The surface that the binder covers on this Paenibacillus group I intron-associated PD-(D/E)XK endonuclease combines a patch of aromatic and aliphatic side chains with a short helix and several loops bearing basic residues. The binder is a nanobody, numbered sequentially along its chain rather than by an antibody scheme. All structures and all changes in binding described here are computational predictions, and none has been confirmed by measurement.

The target sequence, possibly a single domain of the protein, is MASESSNIGTHSELRVATALLANGYEVSKPFAPEVYDLSVRDPRNGEHFRVQVKTARYRERENRQPAWVIDARKSNGEAYTPEEAEYIAGVTEDGVYLIPNTGQIEYWARPDLIDSKWTRVEEAYQRQV

The starting nanobody is EVQLQASGGGLVQAGGSLRLSCAASGSLSGAKSVAWYRQSPGKERELVAKSQLFMRIYADSVKGRFTISNDAAKNTVDLQMNSLKPEDTAVYYCNAVLGPFPGDDGPPEDVWGQGTQVTVSS

The two are predicted to dock like this:
């Protein structure tokens, strides 16, 4: 039986893949383990991007508004480099978000600013252009 | 501070093409989005095309005619405008939204360039 944490991570990855598919992207996952989770191709222009998926955590803070936090550390404690994955995908209760990988170990967004700070990927199927 | 400079406007006949370019004084590699907006006299500024990470978003009125593209080597964001119509006549502005910052849960920074006039004659 898979662990709950493994199921949550897999669910987040599928949610990101489903959202990208709903927006007309081609989505692949490498068979062999890689640093990134998903390879994404835009069939409209042929561009490719690699995406690392993270489940965001909702953090209550003393004397501050709560925030969504994405922990983008590798197992060795270092950040993913932009060359390893061009984007980080963050999964929250409210949606799927994309963030340019600037080499940070953490990404923070208040709920009232999340759509202005991060890019939402709509999960409902979108009409293709 | 990043500064944006739009160029490539001019006068063109209906059915013609133009290529606008937005040059940045600093790196755009970490930008949330870069975009082109336009404004006709007496109207509000409207989105024309946005490059949001690897996604491309277009106003309905320009879909299939306009293409936004990034050139990392030149640090520019271009707007290729084909099959131009008189209704496309406007001042075109480029925009970049910069962020996110480490540990910062605050708002991103909005940067605007000066406009470039596009005039399409019938």

Initially, the nanobody's CDR2 lies on the nonpolar patch around target Tyr25, Phe49, Tyr87 and Leu98. Binder Lys32 in CDR1 hydrogen-bonds to the backbone of target Asp115, Ser116 and Trp118, while CDR3 runs past target Lys117 toward Arg61 and Arg64. Each candidate is made from, and compared with, the current lead, at first the starting design.

The first candidate, p.Ser29Leu/p.Gly30Asp, changes two CDR1 residues that only graze the target near its Pro100. With these mutations, the binder likely ranks alongside the current lead, which is retained. Neither new residue makes a lasting contact, suggesting that both lie outside the working interface.

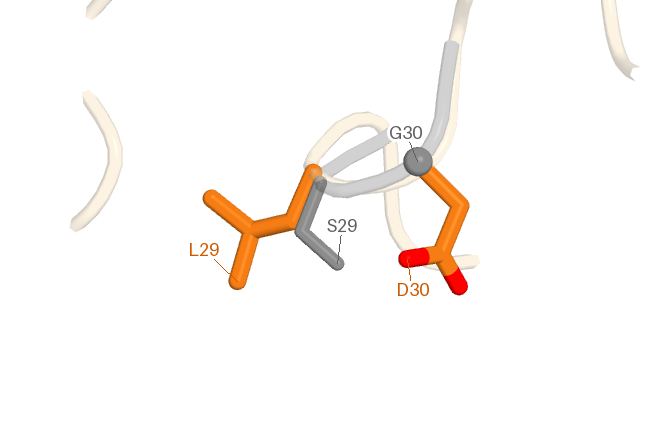
Close-up of p.Ser29Leu/p.Gly30Asp, with the old binder laid onto the new pose, old side chains gray and new ones orange; target residues, blue in these close-ups, are too distant to be drawn. Each close-up shows one of several predicted models, with close polar atoms joined by dashes; a bond that most other predictions lack is treated as absent in the text.

In CDR3, p.Pro102Leu replaces a proline resting against target Gln104. The mutation appears to have no appreciable effect on predicted binding and is not kept. Leucine reaches target Ile105 and Glu106 as well as Gln104, but packing against this partly polar stretch may be worth little.

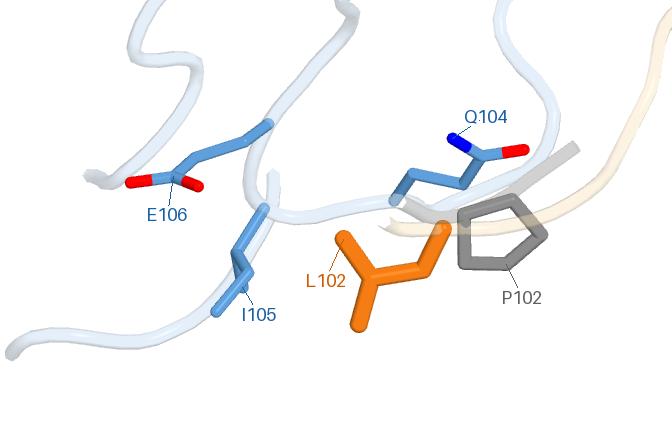
The p.Pro102Leu site with target Gln104, Ile105 and Glu106.

The pair p.Asp105Tyr/p.Gly106Arg alters an aspartate that forms salt bridges with target Arg61 and Arg64, and a glycine that skims target Leu113 and Lys117. The variant's modelled affinity probably sinks below that of the current lead. No reliable pose emerges, although exchanging a negative charge for a positive one would plausibly suit this basic surface poorly.

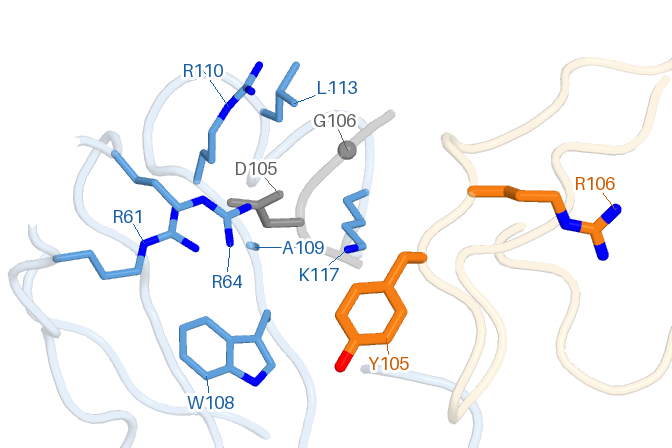
The p.Asp105Tyr/p.Gly106Arg variant laid onto the earlier design's pose, with target Arg61, Arg64, Arg110 and Lys117 among the residues drawn.

The candidate p.Gly30Asp/p.Phe54Met/p.Arg56Ser/p.Pro102Tyr spans all three loops. Binder Phe54 fills the nonpolar patch and Arg56 pairs with target Glu47, while Gly30 is peripheral and Pro102 meets target Gln104. For binding, the combination is predicted to be detrimental. The complex cannot be modelled with confidence; loss of the salt bridge may contribute, but no single mutation can be blamed.

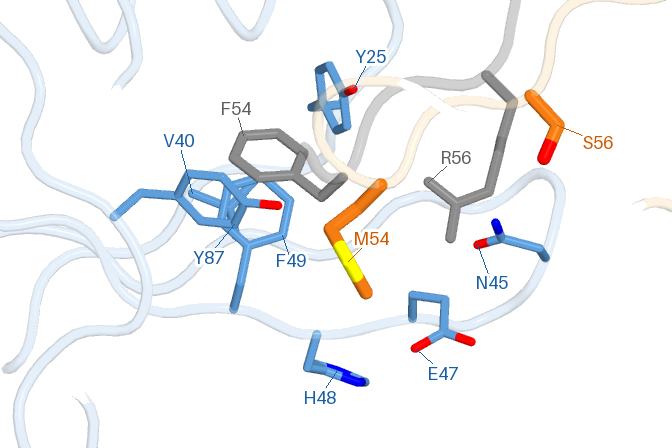
The p.Phe54Met/p.Arg56Ser sites with target residues including Tyr25, Glu47, Phe49 and Tyr87.

Next, p.Gln52Ser/p.Asp105Tyr shortens a CDR2 glutamine lying against target Thr119 and replaces the aspartate paired with target Arg61 and Arg64. Against the current lead, this is predicted to leave a poorer binder. The pose is again uncertain. Two unfavorable candidates now share p.Asp105Tyr, which casts suspicion on that mutation without isolating it.

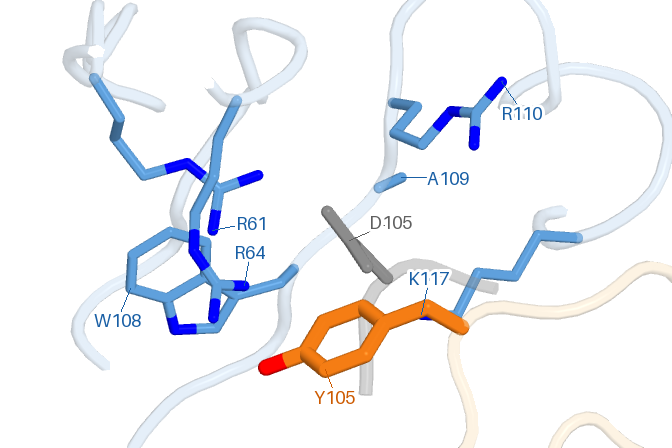
The p.Asp105Tyr site with target residues including Arg61, Arg64 and Arg110.

In p.Phe54Leu/p.Pro100Arg/p.Pro102Gly/p.Pro107Ile, the aromatic ring on the nonpolar patch is exchanged along with three CDR3 prolines, which respectively meet target Lys117, meet Gln104 and graze Leu113. The set is likely, in the model, detrimental to binding. No dependable pose is available to explain this, though removing three prolines could loosen the loop.

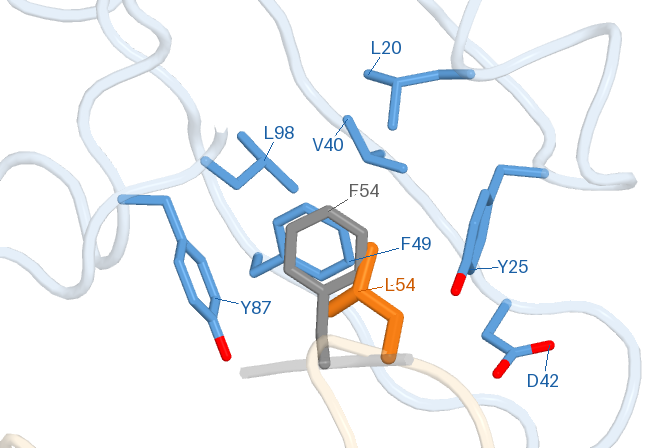
The p.Phe54Leu site with target residues including Tyr25, Phe49, Tyr87 and Leu98.

The mutation p.Gly99Val adds a side chain at a CDR3 position with no persistent target contact. With it, the binder is predicted to rank far above the current lead, and the candidate takes its place. Valine packs against target Lys117, whose long aliphatic stem can accept a nonpolar partner. One contact seems little for so large a gain, so the branched residue may also restrain a loop that glycine leaves flexible.

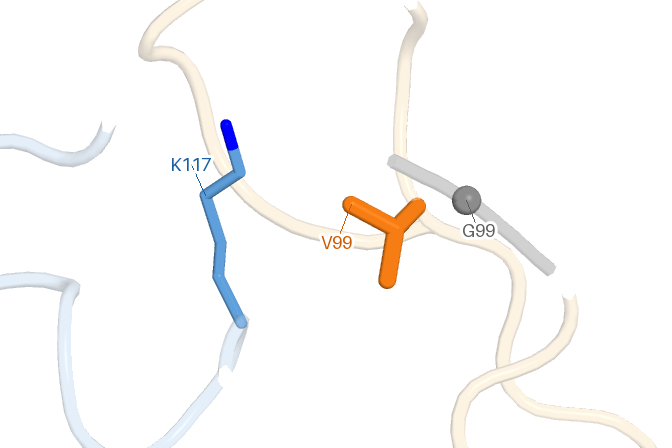
The p.Gly99Val site with target Lys117.

The candidate p.Asp104Trp/p.Pro108His changes two CDR3 residues beside the short helix: the aspartate shares a backbone hydrogen bond with target Lys117, and the proline lies on target Ser116 and Lys117. The pair appears to impair predicted binding severely. No trustworthy pose is obtained, so crowding by the larger rings is only a conjecture.

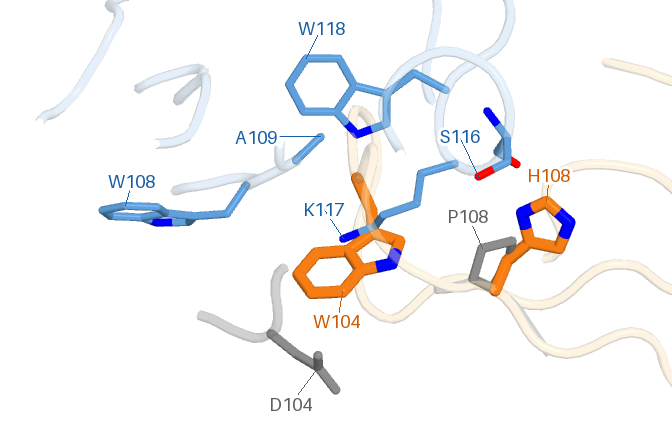
The p.Asp104Trp/p.Pro108His variant laid onto the earlier design's pose, with target Trp108, Ala109, Ser116, Lys117 and Trp118.

In p.Gly103Trp/p.Asp105Tyr, the glycine only brushes target Trp108, whereas the aspartate pairs with target Arg61 and Arg64 and lies against Trp108, Ala109 and Arg110. The variant's computed affinity probably falls below that of the current lead. The new tryptophan scarcely reaches target Gln104, and the tyrosine packs on target Gln65, Trp108 and Arg110. Aromatic packing apparently fails to repay the lost salt bridges, though the tryptophan may carry its own cost.

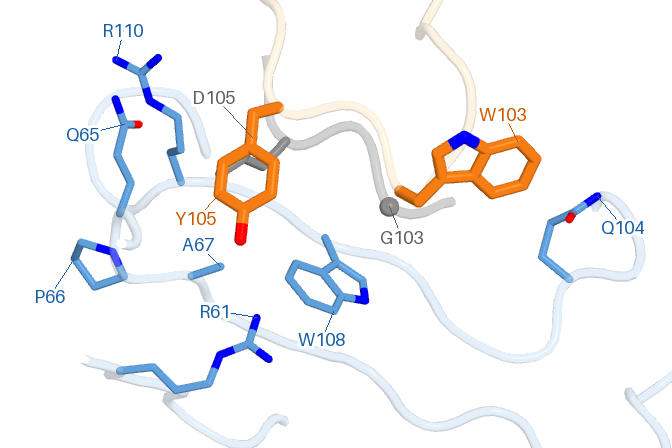
The p.Gly103Trp/p.Asp105Tyr sites with target residues including Arg61, Gln65, Trp108 and Arg110.

The mutation p.Pro100Asp replaces a CDR3 proline that now makes only glancing contact with target Lys117. For binding, it is predicted to be detrimental. Yet the aspartate forms a salt bridge with target Lys117, hydrogen-bonds with Gln104 and Trp118, and packs on Tyr107. These contacts do not explain the result; the cost may lie in stripping water from a carboxylate or losing the proline's rigidity.

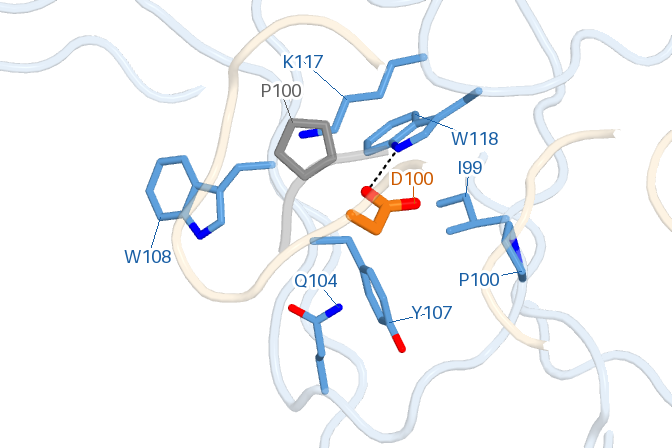
The p.Pro100Asp site with target residues including Gln104, Tyr107, Lys117 and Trp118.

The pair p.Phe54Tyr/p.Val99Pro adds a hydroxyl to the ring on the nonpolar patch and replaces the valine against target Lys117. Relative to the current lead, it is predicted to leave a much poorer binder. Tyrosine keeps target Tyr25, Phe49 and Leu98 and gains Val121 but loses Leu20 and Tyr87, while proline makes no stable contact. The earlier gain from valine makes its removal a likely cause, although the tyrosine may share responsibility.

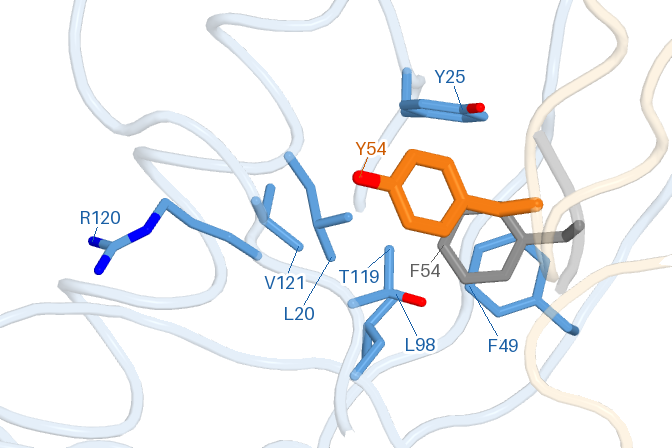
The p.Phe54Tyr site with target residues including Leu20, Tyr25, Phe49, Leu98 and Val121.

Within CDR3, p.Phe101Tyr/p.Asp104Pro changes a phenylalanine without a lasting contact and the aspartate hydrogen-bonded to target Lys117. The pair is likely beneficial for modelled binding and becomes the current lead. Proline packs on target Arg61 and Trp108 and makes a backbone-to-backbone hydrogen bond with Arg110. Binder Tyr101, Gly103 and Gly106 each gain a backbone hydrogen bond with target Lys117, and binder Asp105 gains a salt bridge to target Arg110. The loop seems better seated, though neither mutation can be credited alone.

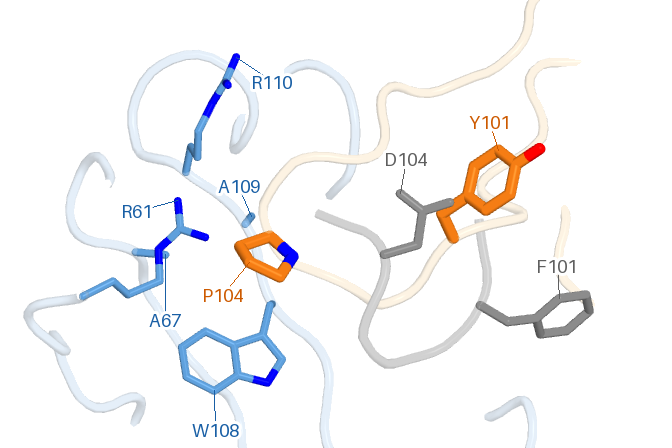
The p.Phe101Tyr/p.Asp104Pro sites, with the old binder laid onto the new pose, beside target Arg61, Ala67, Trp108, Ala109 and Arg110.

The candidate p.Leu53Gly/p.Phe54Pro/p.Met55Phe/p.Arg56Lys rewrites the CDR2 tip. Leucine and phenylalanine cover the patch around target Tyr87 and Leu98, methionine touches target Tyr25, and arginine pairs with target Glu47. With these mutations, the binder is predicted to rank above the current lead, which it replaces. Glycine makes a backbone hydrogen bond with target Tyr87, and proline makes one with Tyr25 while packing on Tyr25, Phe49, Tyr87 and Leu98. The new phenylalanine spans target Asn23, Tyr25, Thr119 and Val121, and lysine preserves the salt bridge. Together they may form a snugger turn, outweighing losses elsewhere that include the bond from binder Tyr101 to target Lys117.

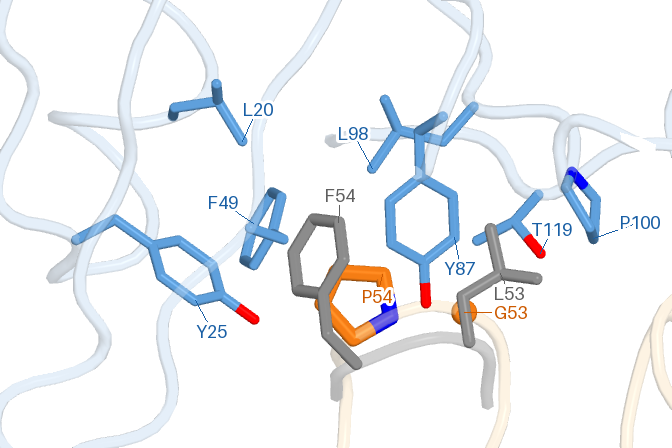
The p.Leu53Gly/p.Phe54Pro sites with target residues including Tyr25, Phe49, Tyr87 and Leu98.

In p.Ser29Tyr/p.Pro54Tyr, aromatic rings replace the peripheral CDR1 serine and the proline seated on the nonpolar patch. The pair appears to impair predicted binding. Binder Tyr29 finds no steady partner, while Tyr54 shifts toward target Glu47 and Glu86, keeping Phe49 and Tyr87 but leaving Tyr25 and Leu98. Binder Gly53 also loses its hydrogen bond, suggesting that the remodelled turn accommodates tyrosine poorly.

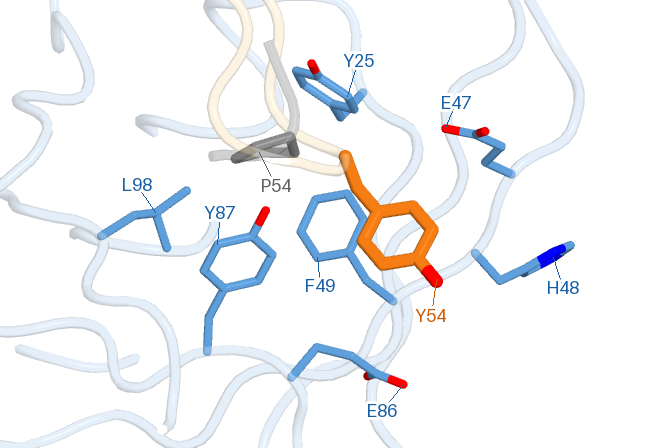
The p.Pro54Tyr site with target residues including Tyr25, Glu47, Phe49, Glu86 and Tyr87.

The mutation p.Asp105Phe replaces the aspartate now paired with target Arg61 and Arg110. The variant's predicted affinity probably drops below that of the current lead. Phenylalanine merely grazes target Lys117, and neighboring binder Pro104 and Gly106 lose their backbone hydrogen bonds. This isolated change agrees with the three tyrosine-bearing variants at this position: the carboxylate seems to moor the loop among the arginines as an aromatic ring cannot.

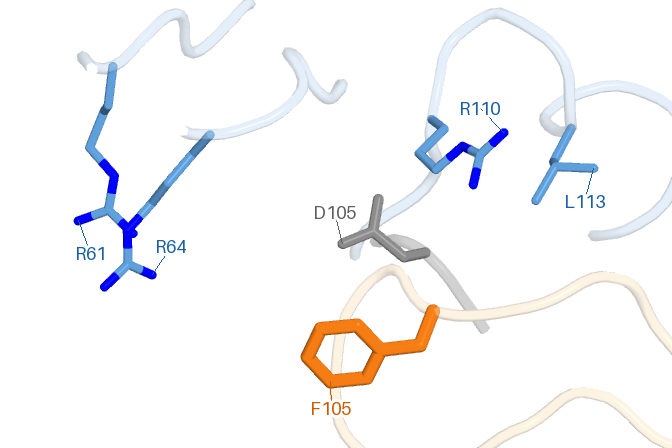
The p.Asp105Phe site with target Arg61, Arg64, Arg110 and Leu113.

The candidate p.Ser29Ala/p.Lys32Leu/p.Pro54Ile/p.Pro108Ala alters the peripheral serine, the lysine bonded to the backbone of target Asp115 and Ser116, and the prolines on the nonpolar patch and on target Ser116. For binding, the combination is predicted to be detrimental. Isoleucine reproduces the proline's contacts, and both alanines touch the target only faintly. Leucine packs on target Lys117, Trp118 and Thr119 but has no side-chain donor for the backbone carbonyls, a plausible though unisolated cause.

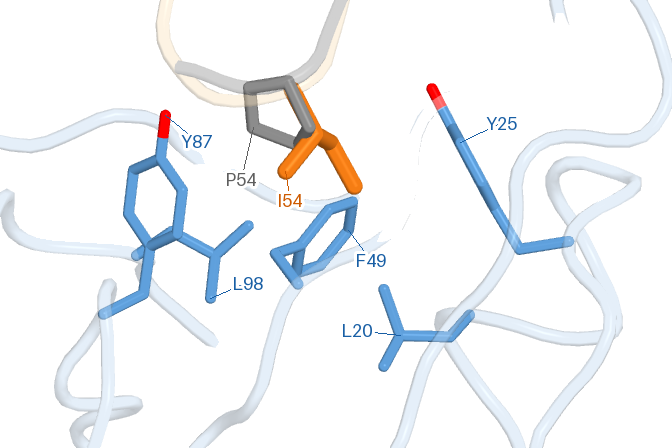
The p.Pro54Ile site with target Leu20, Tyr25, Phe49, Tyr87 and Leu98.

The best design overall carries p.Leu53Gly/p.Phe54Pro/p.Met55Phe/p.Arg56Lys/p.Gly99Val/p.Phe101Tyr/p.Asp104Pro. Its interface is confidently modelled, and it is predicted to bind far better than the starting nanobody.

Its sequence is EVQLQASGGGLVQAGGSLRLSCAASGSLSGAKSVAWYRQSPGKERELVAKSQGPFKIYADSVKGRFTISNDAAKNTVDLQMNSLKPEDTAVYYCNAVLVPYPGPDGPPEDVWGQGTQVTVSS

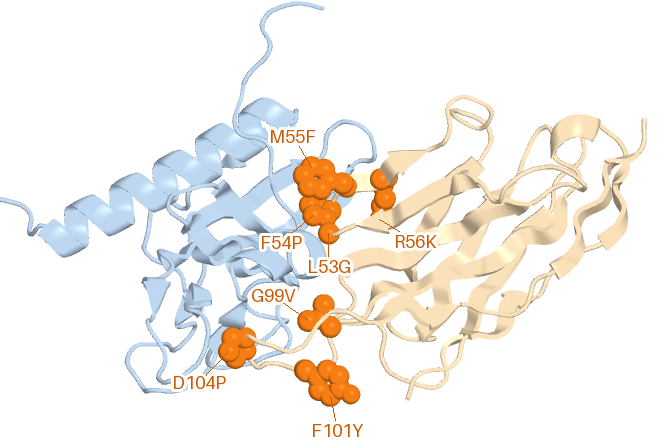
The whole final complex, with the target pale blue, the binder pale orange and side chains that differ from the start as orange spheres.

On the target's nonpolar patch, the predictions favor a compact CDR2 turn, with binder Gly53 and Pro54 close against Tyr87 and Tyr25, an aromatic residue at 55 reaching toward Val121, and a positive charge at 56 facing Glu47. These preferences are supported as a group. Along the short helix, they favor a small branched nonpolar residue at binder position 99 against target Lys117, the clearest single gain, with Lys32 retained as a hydrogen-bond donor and Pro108 beside target Ser116. In the rest of CDR3, they favor Pro104 against target Trp108, introduced together with Tyr101, and an acidic residue at 105 between target Arg61 and Arg110.

The predictions argue against aromatic residues at binder position 105 and aspartate at 100. Less certainly, because these come only in combinations, they disfavor tyrosine at 54, proline at 99 and bulky replacements for Gly103 and Gly106. Binder positions 29, 30 and 102 offer no evident gain, and added contacts alone are an unreliable guide on this surface.